# Substitutions in a minibinder against DnaJ homolog subfamily C member 24

The target is DnaJ homolog subfamily C member 24 isoform X2, from Percomorphaceae.

Target sequence: MCEAAEQDLYAVLGASPSDTVQQLRHRYQRLALQYHPDRLGGQCSSEAESGVKKFLEVDAAWRILSDQNTRRQYDLQRRATSAGLASRLHSLSGGHDLEPR

Starting binder: SSASEEEAEELAKEVEGLAERAEAHIDDDDEDDEIARKFVKWAKELIDIYREVRKNPDDEDNRRRLKLIRKMLRAFRRILQDILDQQ

Structure prediction before any mutation:
Amino acid sequence: MCEAAEQDLYAVLGASPSDTVQQLRHRYQRLALQYHPDRLGGQCSSEAESGVKKFLEVDAAWRILSDQNTRRQYDLQRRATSAGLASRLHSLSGGHDLEPR
Amino acid sequence: SSASEEEAEELAKEVEGLAERAEAHIDDDDEDDEIARKFVKWAKELIDIYREVRKNPDDEDNRRRLKLIRKMLRAFRRILQDILDQQ
């Protein structure tokens, strides 16, 4: 199994790249409230730590997407990565450059 | 105490102060404040958990828990500051 890869931040929030910051905030707040800190006091420490890790992932995604500048930078990187991945997948398929322009 | 323990204590005090300030601006009858009220309540519960875990900092499980609690305190500091900024 591959190691954990960076997740799409919109997918982390269960959101769309077209969502407004208000929609993203609402999704973030609902998800964050699912990961109650009381889990750190539980007996099963691995499950409690998994919940906290999920909360921190949700919070990290919101931190980036809630700021206009960091969101814009992320969206540009996301588009560039998608274009680069599509080019790599085409090359790995063994095809010649079939795209006219 | 160590430098990281001092940071956690400062974060806990800061989060507690922010939670008290946010709570003071929350109207119990206002449904729009329900989410803020839940975050304030959870911040206070996180502080209680921190204080219990800190009592036995030599325990390896508690050392690991303190690292996670510190990260959560930073997150709640930001959450509570955002709530205050919207008021």

Every structure and binding outcome here comes from a computer model, and none has been measured.

## 1. M72R

The binder's M72, on helix 3, rests against the target's P37, V52 and F55. Is predicted binding lost with M72R?

Yes, it declines sharply, and the starting design remains the incumbent. Arginine keeps V52 and F55 but leaves P37, and hydrogen bonds to the target's H36 and its L40 and G42 backbone disappear. A charge is probably costly to bury against this hydrophobic patch.

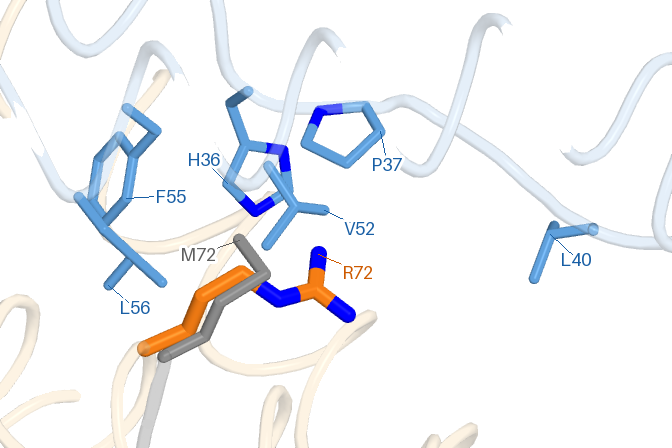
M72R, with the old side chain gray, the new one orange, and target residues including P37, V52 and F55 blue. These views use one predicted model apiece and draw its polar contacts as dashes; the text follows the consensus of the predictions, so the two can differ.

## 2. E45I/R70I

On binder helix 2, E45 hydrogen-bonds to the target's H36, while R70 on helix 3 has no lasting contact. How would you judge E45I/R70I: does modelled binding drop?

No, it climbs, and this design becomes the incumbent. I45 lies against the target's H36, P37 and D38, although the binder's M72 leaves P37. Removing a negative charge beside D38 may help, but the effects of the two substitutions cannot be separated.

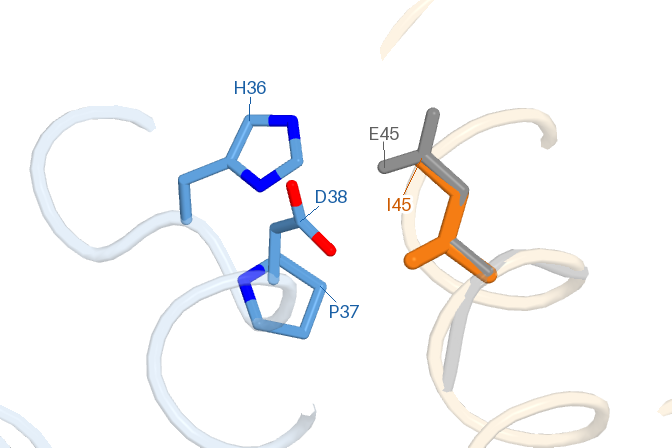
E45I beside the target's H36, P37 and D38.

## 3. D61T/L68T

On binder helix 3, D61 grazes the target's C44, and L68 sits against the target's E49 and V52. Is D61T/L68T a predicted gain, a loss, or neutral?

A large loss, so neither substitution is kept. T61 makes no stable contact, T68 reaches only V52, and the binder's I45 slips off the target's P37. Short, polar threonine plausibly covers less surface than leucine at 68, though D61T may share the blame.

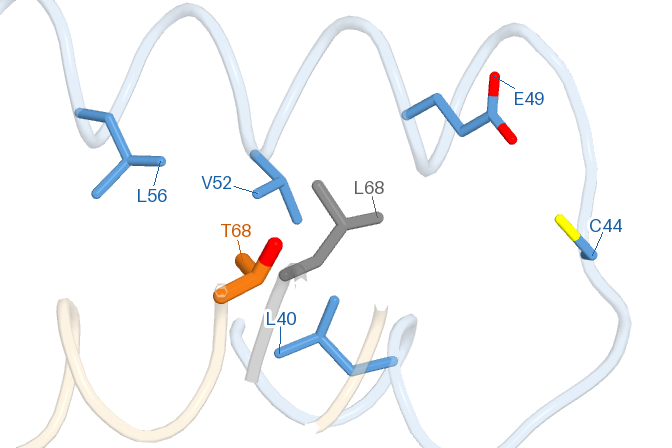
L68T with target residues including E49, V52 and L56.

## 4. V53L

The binder's V53, on helix 2, has no consistent contact with the target. What binding outcome should we expect from V53L?

Likely comparable to the incumbent, which stays. Leucine does not engage the target either. Elsewhere, binder residues pick up the target's R30, Y35 and L40, while I45 loses the target's H36. A conservative change away from the interface seems to matter little.

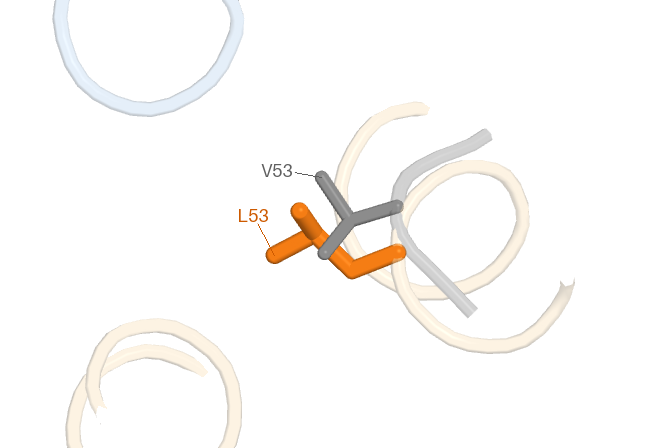
V53L, with no target residue close enough to be drawn.

## 5. F39M

The ring of F39, on binder helix 2, lies across Q29, A32 and L33 of a target helix. Is binding lost in the model with F39M?

Yes, it declines, and F39 stays. Methionine holds A32 and L33 but misses Q29, and the binder's F76 parts from the target's F55. A flexible chain probably fills this space less well than a broad, rigid ring.

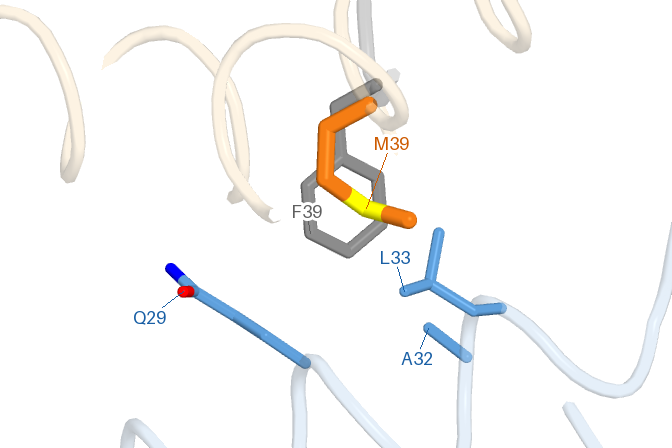
F39M against the target's Q29, A32 and L33.

## 6. W42H

One turn along helix 2, the binder's W42 contacts the target's L33, H36 and P37. What is your judgment of W42H: does predicted binding drop?

No, it rises, and W42H joins E45I/R70I in the incumbent. Histidine meets the same target residues, while the binder's I35 loses L33 and its I45 loses H36. A smaller, more polar ring may suit the start of this target loop, but the contacts do not explain the gain.

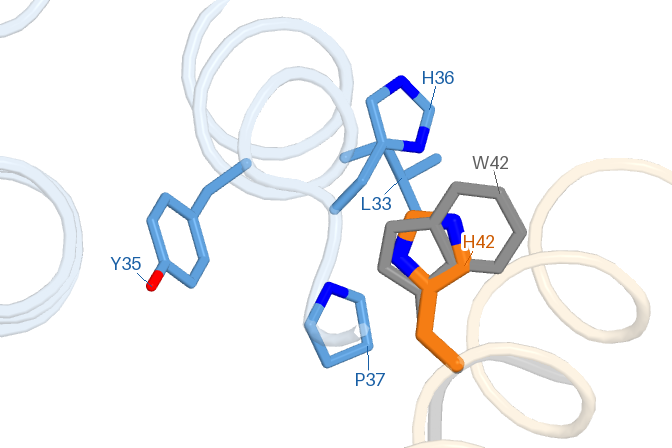
W42H among the target's L33, Y35, H36 and P37.

## 7. L46W/I79M

The binder's L46, on helix 2, touches the target's P37, and I79, on helix 3, just brushes the target's Y28 and F55. Would you call L46W/I79M a gain, a loss, or neutral for computed binding?

A loss, and the pair is dropped. W46 spreads over the target's P37, L40 and V52, and M79 settles on Y28. Although other contacts form too, the binder's H42, I45 and F76 lose the target's H36, D38 and F55, respectively. The new side chains may push their neighbours out of place.

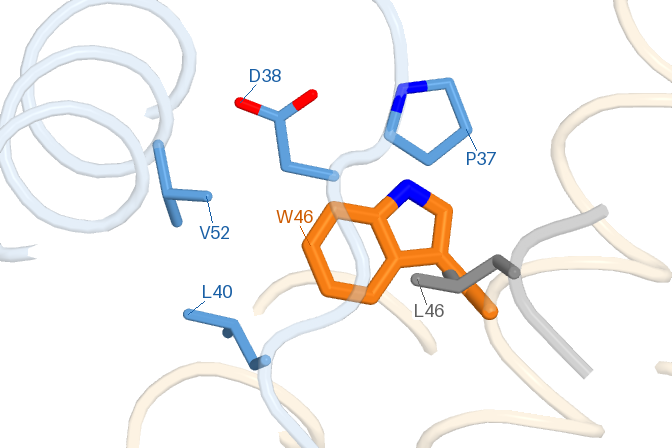
L46W with the target's P37, D38, L40 and V52.

## 8. R64N

R64, on binder helix 3, forms a salt bridge with the target's E49. How is R64N expected to bind relative to the incumbent?

Likely about as well, and the incumbent stands. Asparagine gives up the bridge and finds no regular partner. The ion pair may be worth little, as is common when water competes for both charges.

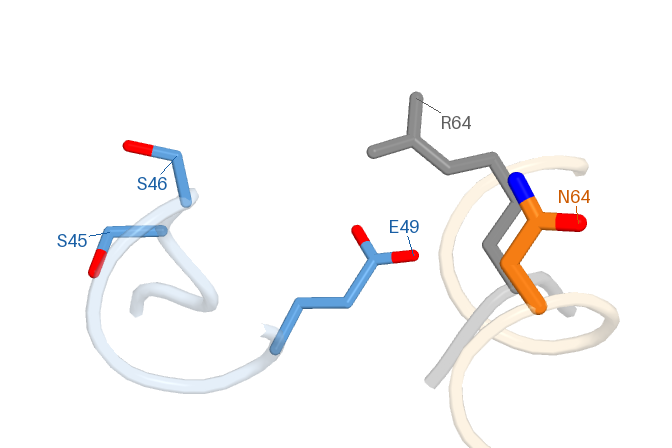
R64N near the target's S45, S46 and E49.

## 9. I45H/R65L

On binder helix 2, I45 rests on the target's P37 and D38, while R65 on helix 3 hydrogen-bonds to the backbone of the target's L40. Is predicted binding lost with I45H/R65L?

Yes, it weakens, so both are left behind. H45 only skims the target's H36 and D38, and L65 trades the hydrogen bond for nonpolar contact with L40. The binder's I49 also leaves the target's G41. A looser hold on this loop is a plausible cause, and either substitution could contribute.

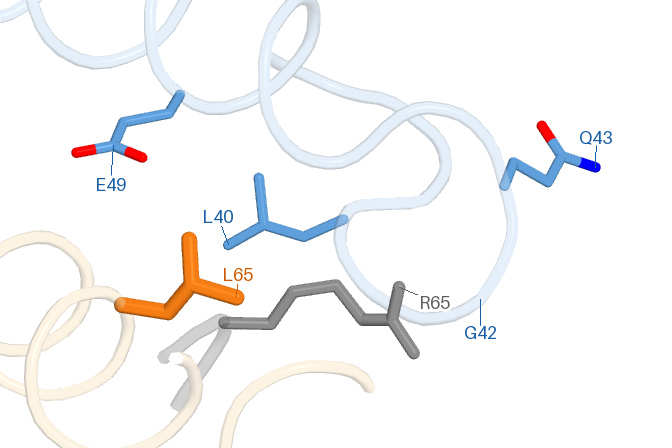
R65L beside the target's L40, G42, Q43 and E49.

## 10. I79M

Return to I79 on binder helix 3, in glancing contact with the target's Y28 and F55. Judging I79M alone, does modelled binding drop?

No, it holds steady, and I79 is retained. Methionine lies more fully against both rings, while the salt bridge from the binder's R64 to the target's E49 disappears. Either hydrophobic side chain appears adequate, so I79M alone does not account for design 7.

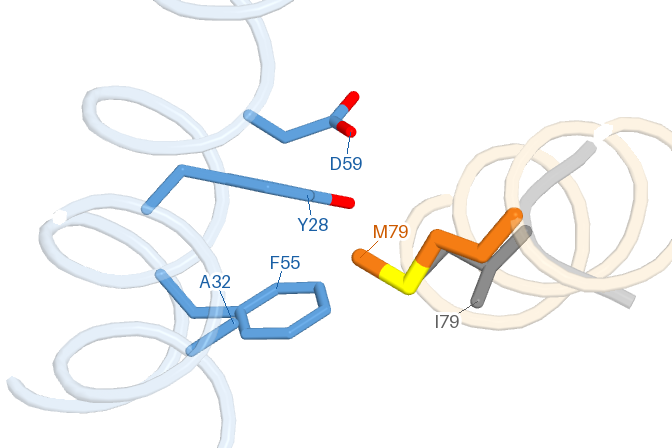
I79M with the target's Y28, A32, F55 and D59.

## 11. F39T/L46I

On binder helix 2, F39 covers the target's Q29, A32 and L33, and L46 meets the target's P37. Gain, loss, or neutral: what is the prediction for F39T/L46I?

A heavy loss, leaving the incumbent in place. I46 still meets P37, but T39 scarcely reaches L33, and the binder's H42 loses the target's H36. Given the decline with F39M, the missing ring is the likelier cause, although L46I is not tested alone.

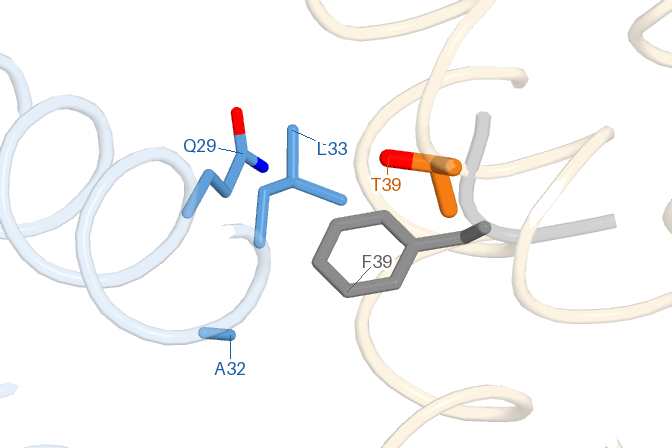
F39T facing the target's Q29, A32 and L33.

## 12. L46W

Consider again L46 on binder helix 2, against the target's P37. What binding should we expect from L46W by itself?

Likely similar to the incumbent's, so leucine stays. Tryptophan adds the target's L40 and V52, but the binder's I49 and R65 lose their hold on L40, suggesting that the ring mostly replaces existing contacts. Notice that L46W and I79M are each tolerated alone, yet together they lower predicted binding.

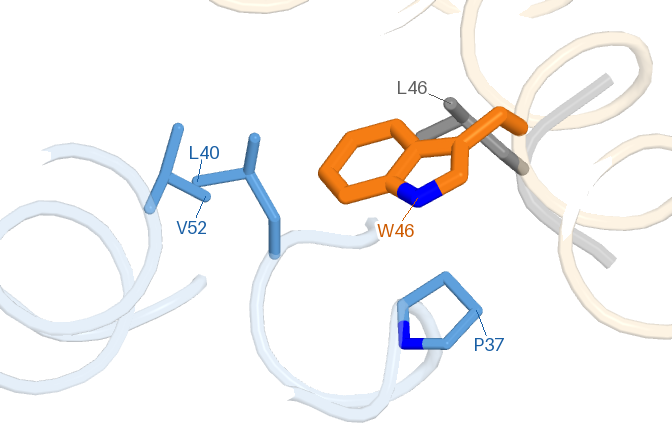
L46W against the target's P37, L40 and V52.

## 13. R65I

The binder's R65, on helix 3, donates a hydrogen bond to the target backbone at L40. Is computed binding lost with R65I?

No, it is preserved, though the incumbent is not replaced. Isoleucine nestles against the target's L40 and C44, which may offset the missing bond. This shifts suspicion in design 9 toward I45H, without settling the matter, since leucine and isoleucine differ in shape.

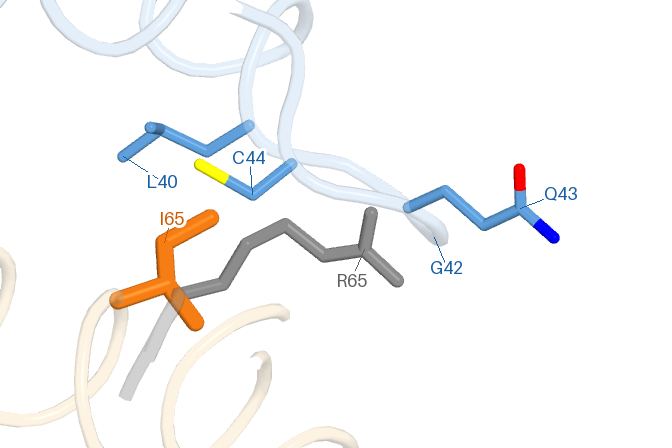
R65I beside the target's L40, G42, Q43 and C44.

## 14. D61E

In the incumbent, D61 on helix 3 has no persistent target contact. How do you judge D61E: does predicted binding fall?

No, it stays level, and D61 remains. The longer glutamate just reaches the target's S45, and the binder's I45 regains the target's H36. Keeping the same charge at the rim of the interface probably changes little.

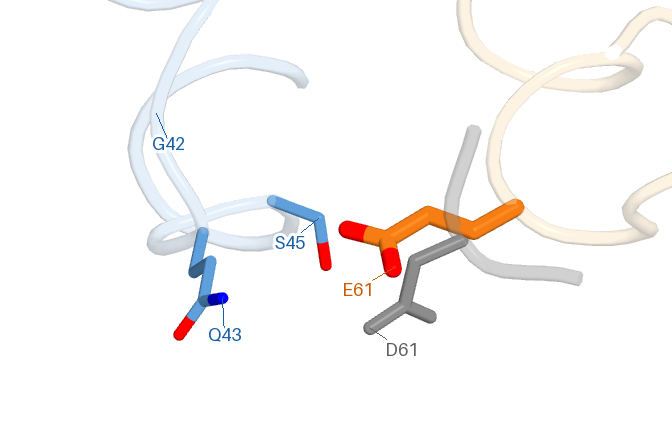
D61E near the target's G42, Q43 and S45.

## 15. I49L

I49, on binder helix 2, lies along the target loop at D38, L40 and G41. Does I49L count as a gain, a loss, or neutral in the model?

Neutral, and it is not carried forward. Leucine keeps L40 and exchanges D38 and G41 for the target's P37. The loop seems to accept either branching pattern in a hydrophobic side chain of this size.

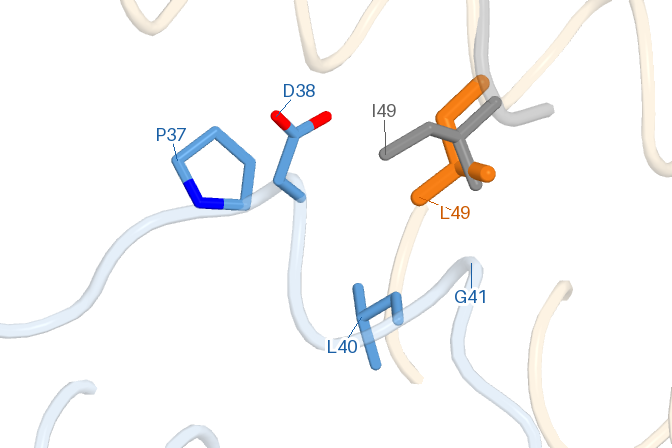
I49L along the target's P37, D38, L40 and G41.

## 16. A75V

The small A75, on binder helix 3, touches the target's F55 and D59. What is the expected outcome of A75V for binding?

Likely improved, and this design becomes the incumbent. Valine has the same partners, and its extra methyl groups probably fill space beside the F55 ring. Farther away, the binder's D61 and R64 gain the target's Q43 and C44, respectively, while I45 leaves the target's D38, so a small shift in seating may also contribute.

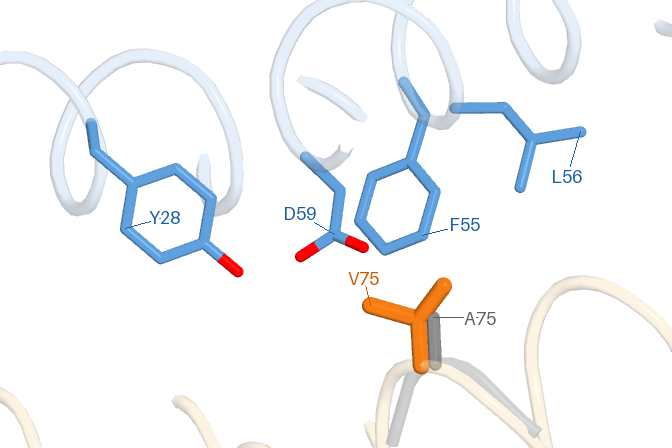
A75V with the target's Y28, F55, L56 and D59.

## 17. I35V/I45S

On binder helix 2, I35 contacts the target's Q29, and I45 the target's P37. Is predicted binding lost with I35V/I45S?

No, it is maintained, and the incumbent carries on unchanged. V35 still reaches Q29, S45 hydrogen-bonds to the target's D38, and the binder's I49 picks up P37 and D38. Position 45 apparently need not be hydrophobic, perhaps because a hydrogen bond and a neighbour's packing can compensate.

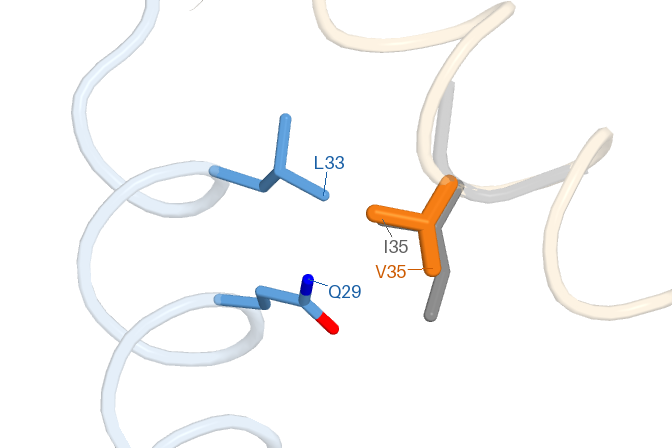
I35V beside the target's Q29 and L33.

## 18. F39L/Q86E

The binder's F39, on helix 2, spans the target's Q29, A32 and L33, while Q86, on helix 3, lightly touches the target's R25. What is your verdict on F39L/Q86E: does modelled binding drop?

Yes, it drops, and neither is kept. L39 retains the ring's partners and E86 forms a salt bridge with R25, but the binder's F76 loses the target's F55, as it does with F39M. The F39 ring may help support that packing, though a cost from Q86E cannot be excluded.

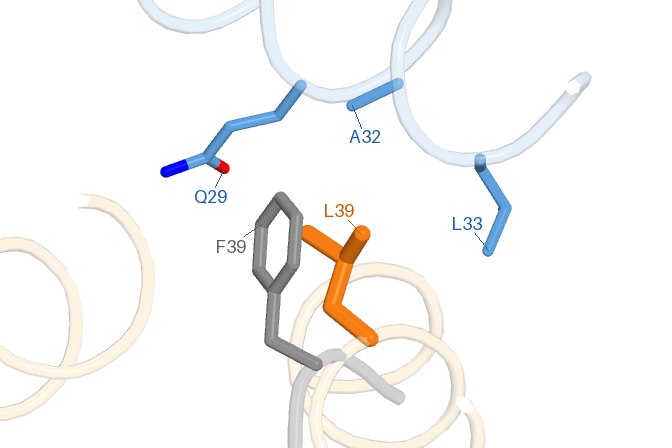
F39L against the target's Q29, A32 and L33.

## What does this target want from a binder?

The best design overall carries W42H/E45I/R70I/A75V. It is predicted to bind far better than the start, and its interface is modelled with confidence.

Final sequence: SSASEEEAEELAKEVEGLAERAEAHIDDDDEDDEIARKFVKHAKILIDIYREVRKNPDDEDNRRRLKLIIKMLRVFRRILQDILDQQ

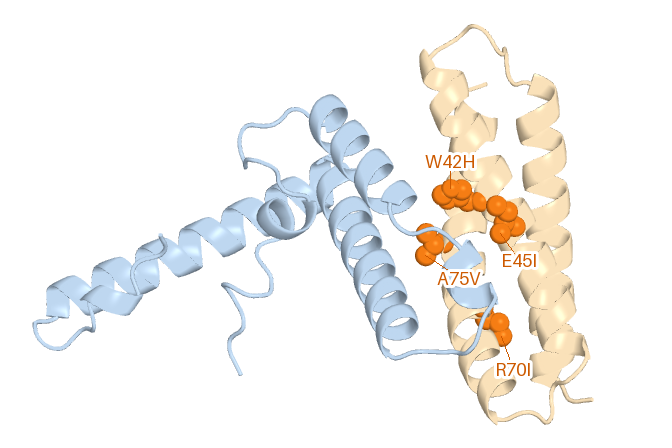
The final complex, with the target pale blue, the binder pale orange, and the side chains that differ from the start as orange spheres.

The predictions favor a largely hydrophobic face built from binder helices 2 and 3. On helix 2, they favor phenylalanine at 39, over the target's Q29, A32 and L33, and histidine rather than tryptophan at 42, against the target's L33, H36 and P37. Hydrophobic residues at binder positions 46 and 49 cover the target loop from P37 to G41, with some freedom of shape. At binder position 45, isoleucine and serine both appear suitable, though each enters alongside another substitution.

On helix 3, the predictions favor nonpolar side chains around the target's V52 and F55: leucine at 68, methionine at 72, and valine rather than alanine at 75. The binder's F76 also meets F55, a contact missing from several poorer designs. The periphery is more forgiving, with the binder's D61E, R64N, R65I and I79M each making little difference.

The changes to avoid, on these predictions, are putting arginine at binder position 72, giving up the ring at 39, and the pairs D61T/L68T, I45H/R65L and L46W/I79M. A close fit at the hydrophobic centre appears to matter more than extra contacts or salt bridges at the edge.